# Antibody substitutions against a carrier domain-containing protein

The target was a carrier domain-containing protein, possibly a single domain of it: MTAGTEARSALRGRVAELVSGATDGELTGTELLADGGSLTALGVTSLAFLRLIDTVEEEFGIILDLDGPFRFLDDLDGLVDHIAELTGDGEDHG

The starting binder was an antibody Fv: VH: QVQLVQSGAEVKKPGASVKVSCKASGYNVTDFAIHWVRQAPGQGLEWMGRIGRLDRDRKYAPRLQDRVTMTRDTSTSTVYMELSSLRSEDTAVYYCARGGIFEGFGLAYWGQGTTVTVSS VL: DVVMTQSPLSLPVTLGQPASISCKSSQSLVDSYGYSLLNWFQQRPGQSPRRLIYEASNRDSGVPDRFSGSGSGTDFTLKISRVEAEDVGVYYCMQNTESPQTFGQGTRLEIK

Backbone model:
Amino acid sequence: MTAGTEARSALRGRVAELVSGATDGELTGTELLADGGSLTALGVTSLAFLRLIDTVEEEFGIILDLDGPFRFLDDLDGLVDHIAELTGDGEDHG
Amino acid sequence: QVQLVQSGAEVKKPGASVKVSCKASGYNVTDFAIHWVRQAPGQGLEWMGRIGRLDRDRKYAPRLQDRVTMTRDTSTSTVYMELSSLRSEDTAVYYCARGGIFEGFGLAYWGQGTTVTVSS
Amino acid sequence: DVVMTQSPLSLPVTLGQPASISCKSSQSLVDSYGYSLLNWFQQRPGQSPRRLIYEASNRDSGVPDRFSGSGSGTDFTLKISRVEAEDVGVYYCMQNTESPQTFGQGTRLEIK
């Protein structure tokens, strides 16, 4: 188990909590962590996605560019990887 | 229903500036980027740039970067495109456009177009 | 910039016959999920562009099923199975993988 794997696992857990919050708890973090499938297929609505985008951008101090490749939003691990890439460039404004 | 309604036609002289408006309705104007695309008479489509969900998130086509500015006024749900130092080749119809959720974010909804004529 | 090349640029078609428009990109349009970020637009005379197809093959709501998109990577095709009079106009492909977004030159479809 490497330090990068532990950091990604912690990030994945936090992002799952943010997704759960964007659905007002209709999906739990446990359900999201167990299921690597489509968030749309799990019932995440367009309104929940807009909330999720806002929350992620605020939490991590990033801008999600949705005007090109956007499918990362529909996949928990895709979203986690995207956040990690944006924050892993040394952008610590904490 | 999403609507993008643009300002009326403009006639300008070379060296002037033009500011075209795009009023959004049917959604919150800060939820999606607004893109600008222009079309010279008898020509194809040219992407000019876009303003993102956050005002600081702006991207412009490199050919136009020195002359174009895009802004948003959330109190009026309106996005603006300003093009300065106008030349005759800037004569075109200017469109604003927005994407949709998971239907592809690029250019799903279009304004009616604004004709800008630069007379020399 | 990603260069988008359409052919043919002029396409006269007999009513009721099929039409096919090619679009090629200078680089792969495939995202990390295997989707090709290629859109097709129709512009009828005097009108704003209308998106027909997104992600190479997905029809937008309200687009007749006689329109279909296919292809992946760098080579894409828009097909109209039976051309109708209302299909007259100019068709554009557009890549949506990176800024600046870029369009093909357009294909003018006319009834002969």

Heavy-chain residues carry the prefix H:, light-chain residues L:, and target residues no prefix. Numbering is sequential along each chain. Nothing was measured in the laboratory; all structures and outcomes came from a structure prediction model.

The site centred on a target loop running through I63, D65, L66, D67, G68, P69 and F70. On one side, a helix offered hydrophobic F49, L50 and I53 beside acidic D54 and E57. On the other lay the largely helical stretch from R71 to D75. The heavy chain's binding loops (CDRs) covered the first helix and much of the target loop, while the light chain reached from D67 to D75.

## 1. Substitutions in CDR-H3 and CDR-L1

The first candidate combined H:F102Y, H:G104Y and L:D31N, and predicted binding was far weaker than for the start. H:F102 had rested against F49, F70, L73 and D74, while H:G104 grazed F70 and L:D31 grazed P69 and R71. The model could not place the candidate reliably. An added hydroxyl or a ring replacing glycine may have crowded the area around F70, but no substitution was tested alone.

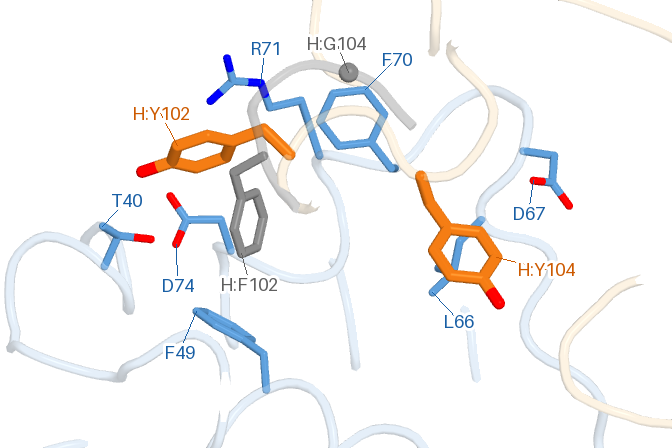
H:F102Y and H:G104Y are overlaid on the earlier pose near F49, F70 and D74, with old side chains gray, new ones orange and target residues blue. These views use one predicted model apiece and draw its polar contacts as dashes; the discussion ignores those that don't recur across predictions.

## 2. Histidine in CDR-H2

With H:L54H alone, predicted binding was stronger. Leucine had only brushed E57 and I63; histidine lay against both and hydrogen-bonded to E57. A polar ring probably suited this boundary between acidic and hydrophobic surface. The gain came despite lost contacts between H:R53 and I53, H:D57 and I63, and L:N96 and the D67 backbone. This became the best design so far.

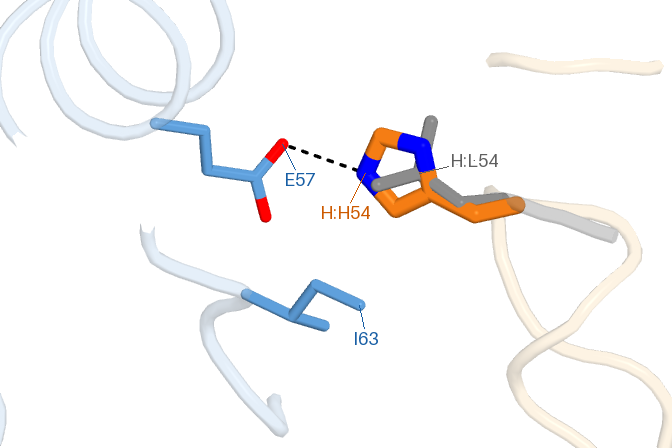
H:L54H is shown beside E57 and I63.

## 3. Glycine, leucine and arginine

H:R56G, H:I101L and L:Y35R made the antibody much less likely to bind, by the model, and were dropped. H:R56 had contacted I63, H:I101 had met S46, F49 and L50, and L:Y35 had leaned on R71. No dependable structure emerged, although placing arginine beside R71 could have caused repulsion.

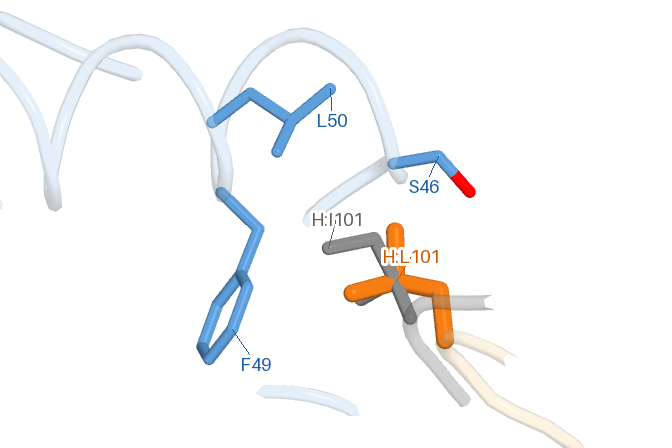
H:I101L appears with S46, F49 and L50.

## 4. Substitutions in CDR-H2 and CDR-L1

The candidate carrying H:R53Y, L:D31E and L:Y35G was expected to be a far weaker binder than the best design so far. H:R53 had formed salt bridges with D54 and E57, which neutral tyrosine could not replace. L:D31 had touched P69, and glycine removed the L:Y35 ring that lay against R71. The lost charge and ring were plausible causes, but the new arrangement was uncertain.

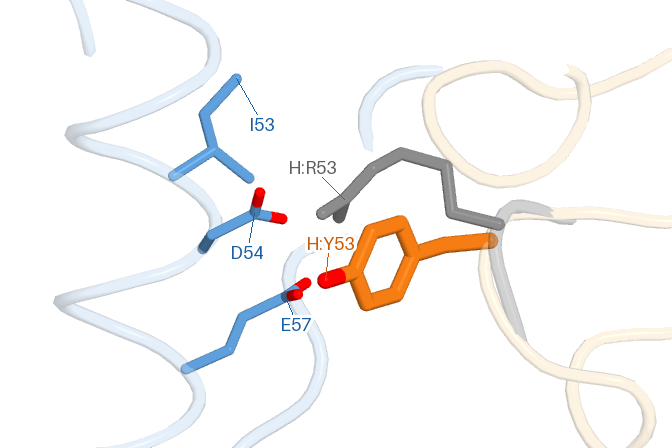
H:R53Y is superimposed on the earlier pose beside I53, D54 and E57.

## 5. Two serines and a tyrosine

Together, H:A33S, H:R56S and L:L37Y strengthened predicted binding. H:S33 hydrogen-bonded to D67, which alanine had scarcely reached, and L:Y37 extended the existing P69 contact to F70. The short H:S56 largely withdrew from I63, while H:D57 regained it. H:F105 also gained contact with D67, and L:D31 lost P69.

A new hydrogen-bond donor for D67 was a reasonable source of the gain, though the credit could not be divided. All three substitutions were carried forward.

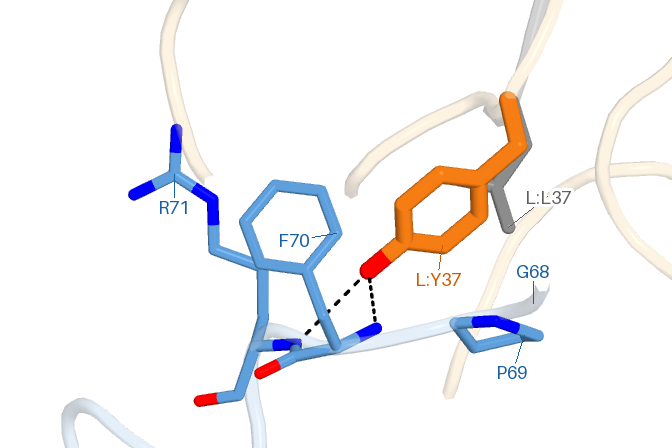
L:L37Y is shown with G68, P69, F70 and R71.

## 6. One aromatic added, two removed

After H:D57W, H:F105I and L:Y33D, predicted binding was much weaker, so candidate 5 remained the best design so far. H:D57 had contacted I63, and H:F105 had covered D67, G68 and F70. L:Y33 had lain against R71, F72 and D75, hydrogen-bonding to the last. Aspartate there would remove the ring and bring negative charge near D75, but the model gave no trustworthy complex to check this against.

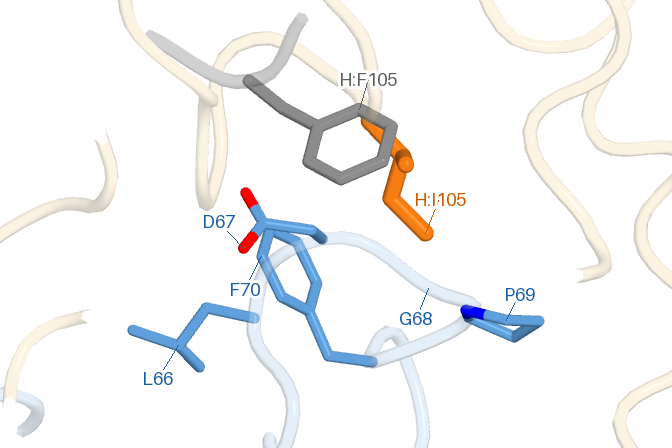
H:F105I appears beside the target loop from L66 to F70.

## 7. Valine, leucine and phenylalanine

H:F105V, L:Y37L and L:T97F gave a candidate more likely to bind, by the model. H:V105 kept F70 but gave up D67 and G68. Restoring L:L37 kept P69 and released F70. Where threonine had only skimmed G68 and P69, L:F97 settled against P69. Elsewhere, H:I101 gained F70, L:D31 regained P69, and H:D31 came near the similarly charged D54.

Aromatic rings often sit well on proline, so the redistributed bulk may have fitted the loop better. The whole set entered the best design so far.

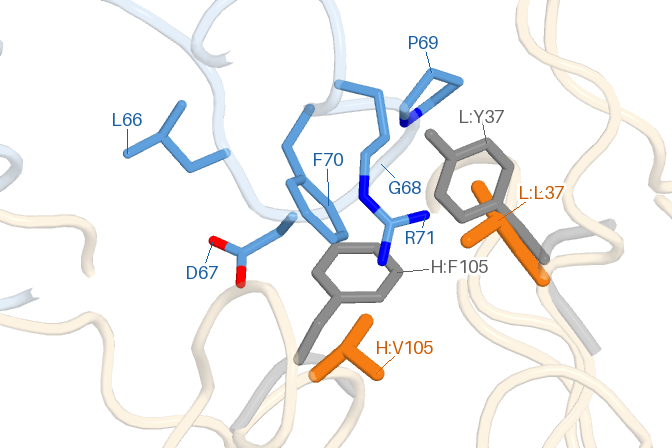
L:Y37L and H:F105V are drawn with target residues L66 to R71.

## 8. Phenylalanine in CDR-L2

The single substitution L:E55F left predicted binding far weaker and was rejected. Glutamate had formed a salt bridge with R71, and with phenylalanine the antibody had no reliable placement. The loss could be assigned to this position, probably because a bulky, uncharged ring deprived R71 of its acidic partner.

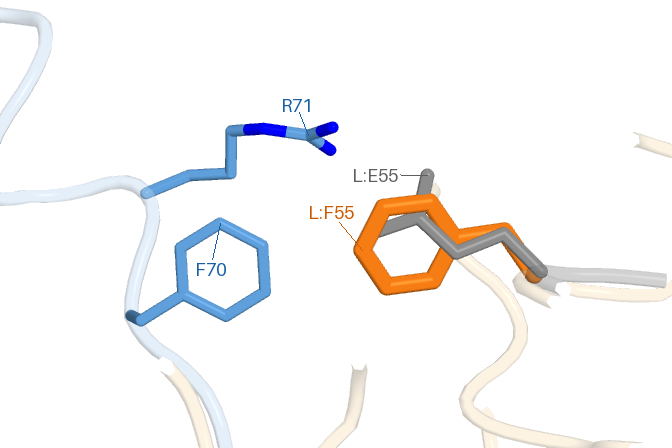
L:E55F is overlaid on the earlier pose near F70 and R71.

## 9. Two tyrosines and a serine

Combining H:D57Y, H:F102Y and L:E55S was expected to give a much weaker binder than candidate 7. H:D57 had touched I63, H:F102 had met F49, F70, R71 and D74, and L:E55 had paired with R71. The new contacts could not be trusted. Serine, like phenylalanine before it, lacked the charge for that salt bridge, though either tyrosine might also have contributed.

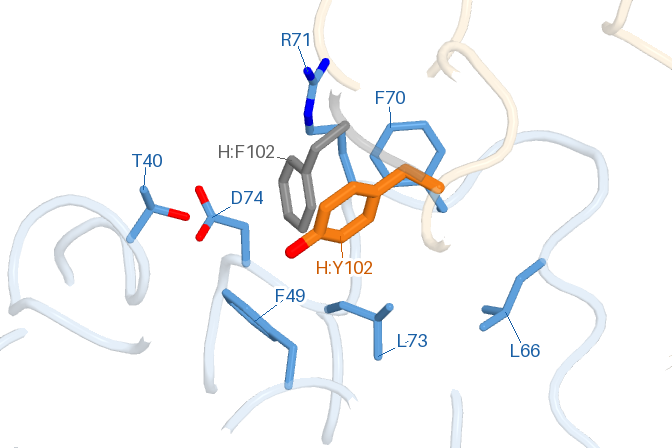
H:F102Y is laid onto the earlier pose among F49, F70, R71 and D74.

## 10. Tryptophan, arginine and valine

With H:I101W, L:Y35R and L:Q101V, the antibody was far less likely to bind, by the model, and none was kept. H:I101 had contacted L66 and F70; tryptophan reached F49, I53, L66 and L73. L:R35 still touched R71 but put two positive charges together, and L:V101 lost glutamine's hydrogen bond to the D67 backbone. H:R53 traded I53 for L66, H:F32 lost L50, and H:F102 lost R71. Broader hydrophobic contact apparently did not offset these disruptions.

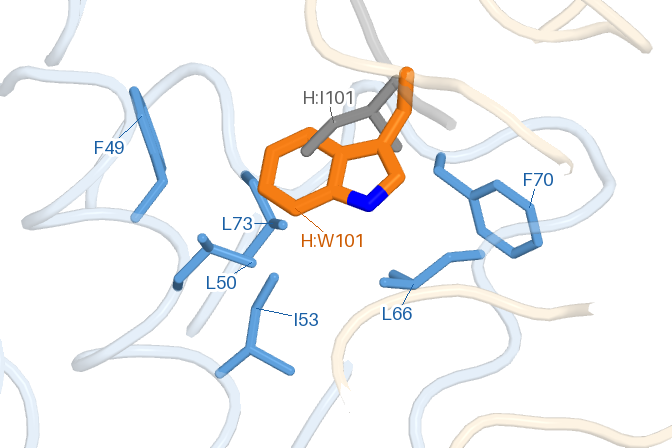
H:I101W is shown among F49, I53, L66, F70 and L73.

## 11. Substitutions in CDR-H2 and CDR-H3

H:S56R, H:I101F and H:F102T weakened predicted binding relative to candidate 7. Arginine restored fuller contact with I63, and H:F101 added F49, L50, I53 and L73 to isoleucine's L66 and F70. However, H:T102 surrendered F49, F70, R71 and D74 and merely grazed S46. A ring at the neighbouring position seemed unable to make up for the one removed.

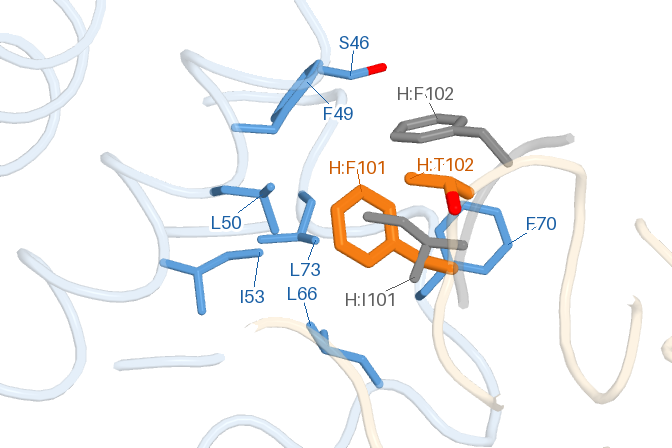
H:I101F and H:F102T appear with S46, F49, L50, I53, L66, F70 and L73.

## 12. Phenylalanine in CDR-H3

On its own, H:I101F left predicted binding about the same and was not carried forward. The ring kept L66 and F70 and added L50, I53 and L73; these contacts did not explain the lack of gain. The result did suggest that the previous candidate's loss came from H:F102T, H:S56R or both.

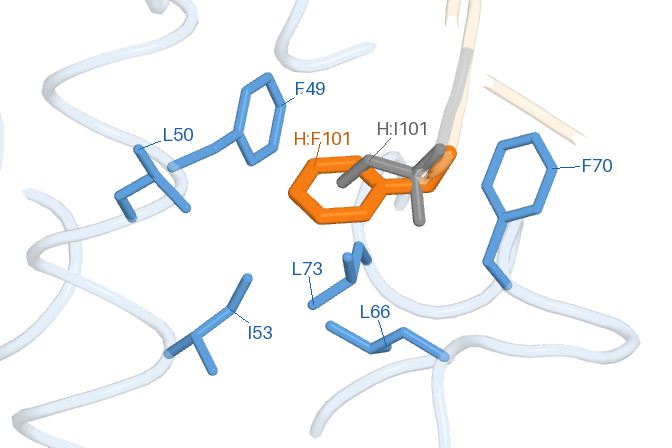
H:I101F is drawn with L50, I53, L66, F70 and L73.

## 13. Two tyrosines and an asparagine

For H:R53Y, H:H54Y and H:F102N, predicted binding fell far below that of the best design so far. H:R53 had touched I53 and bridged to D54 and E57, H:H54 had engaged E57 and I63, and H:F102 had contacted F49, F70, R71 and D74. The model found no convincing arrangement, perhaps because charge pairing and aromatic contact were disturbed together.

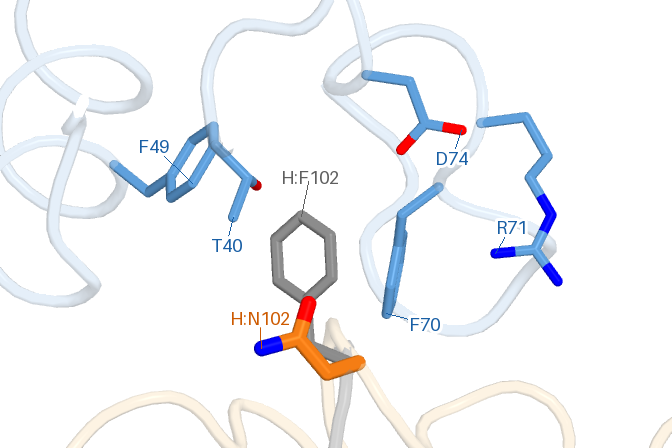
H:F102N is shown near T40, F49, F70, R71 and D74.

## 14. Substitutions in CDR-H3 and CDR-L3

The candidate with H:F102D, H:V105T and L:N96L was expected to be a weaker binder and was set aside. Aspartate kept none of phenylalanine's contacts. H:T105 still met F70, and L:L96 remained at the fringe of D67 and G68. The H:G100 backbone gained a hydrogen bond to D67, while H:F32 lost L50 and H:R53 lost I53. The likeliest cause was exchanging a ring for an acid beside F49, F70 and the already negative D74.

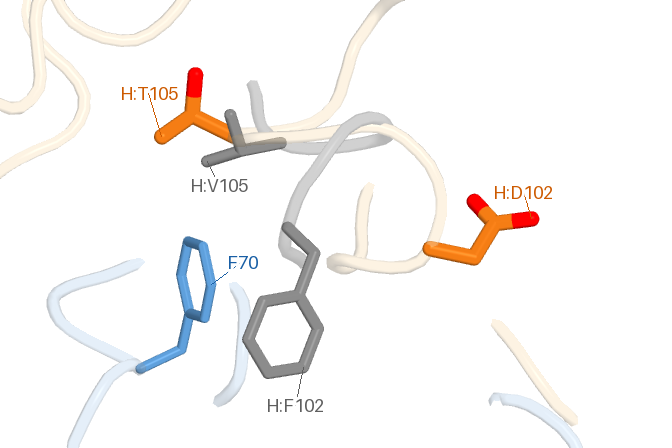
H:F102D and H:V105T appear with F70, with the old binder laid onto the new pose.

## 15. Arginine, leucine and methionine

H:I101R, H:V105L and L:Y33M made binding much less likely, by the model. H:I101 had rested on L66 and F70, H:V105 on F70, and L:Y33 on R71, F72 and D75. No reliable complex was obtained. Arginine may have been poorly suited to the hydrophobic patch, and methionine could not donate tyrosine's hydrogen bond to D75.

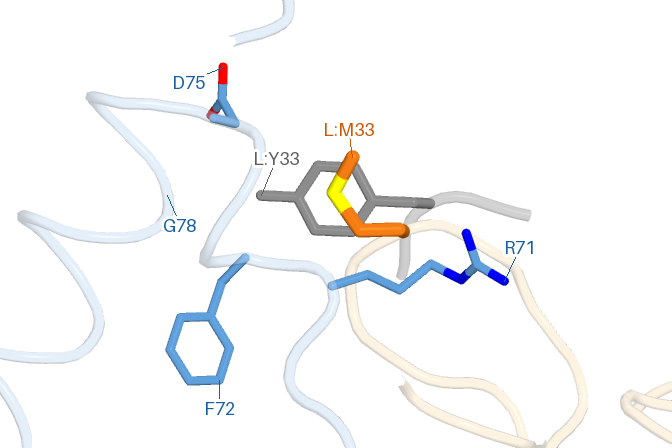
L:Y33M is shown with R71, F72, D75 and G78.

## The overall best design

Candidate 7 ranked best overall, with far stronger predicted binding than the start. It carried H:A33S, H:L54H, H:R56S, H:F105V and L:T97F.

Its sequence was: VH: QVQLVQSGAEVKKPGASVKVSCKASGYNVTDFSIHWVRQAPGQGLEWMGRIGRHDSDRKYAPRLQDRVTMTRDTSTSTVYMELSSLRSEDTAVYYCARGGIFEGVGLAYWGQGTTVTVSS VL: DVVMTQSPLSLPVTLGQPASISCKSSQSLVDSYGYSLLNWFQQRPGQSPRRLIYEASNRDSGVPDRFSGSGSGTDFTLKISRVEAEDVGVYYCMQNFESPQTFGQGTRLEIK

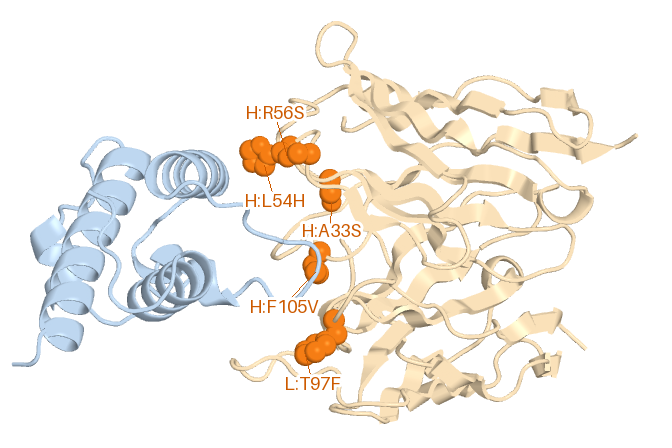
The final complex has the target in pale blue, the binder in pale orange and side chains differing from the start as orange spheres.

## What the predictions favored

The predictions favored complementary partners for the target's charges. H:R50 and H:K59 paired with D65, while H:R50, H:S33 and H:H35 engaged D67 and L:Q101 bonded to its backbone. H:R53 bridged D54 and E57. The clearest evidence, from single substitutions, supported a hydrogen-bonding ring at H:54 beside E57 and an acid at L:55 facing R71.

Grouped substitutions suggested keeping phenylalanine at H:102 against F49 and F70, and tyrosines at L:33 and L:35 around R71. Compact H:V105 on F70 and aromatic L:F97 on P69 were favored as part of a set. H:101 accepted either isoleucine or phenylalanine, and the extra contact brought no predicted benefit.

The model argued against removing the partners of R71, D54 and E57, placing like charges beside R71 or D75, and replacing H:F102 with a more polar side chain, even tyrosine, although most of these changes were seen only in combination.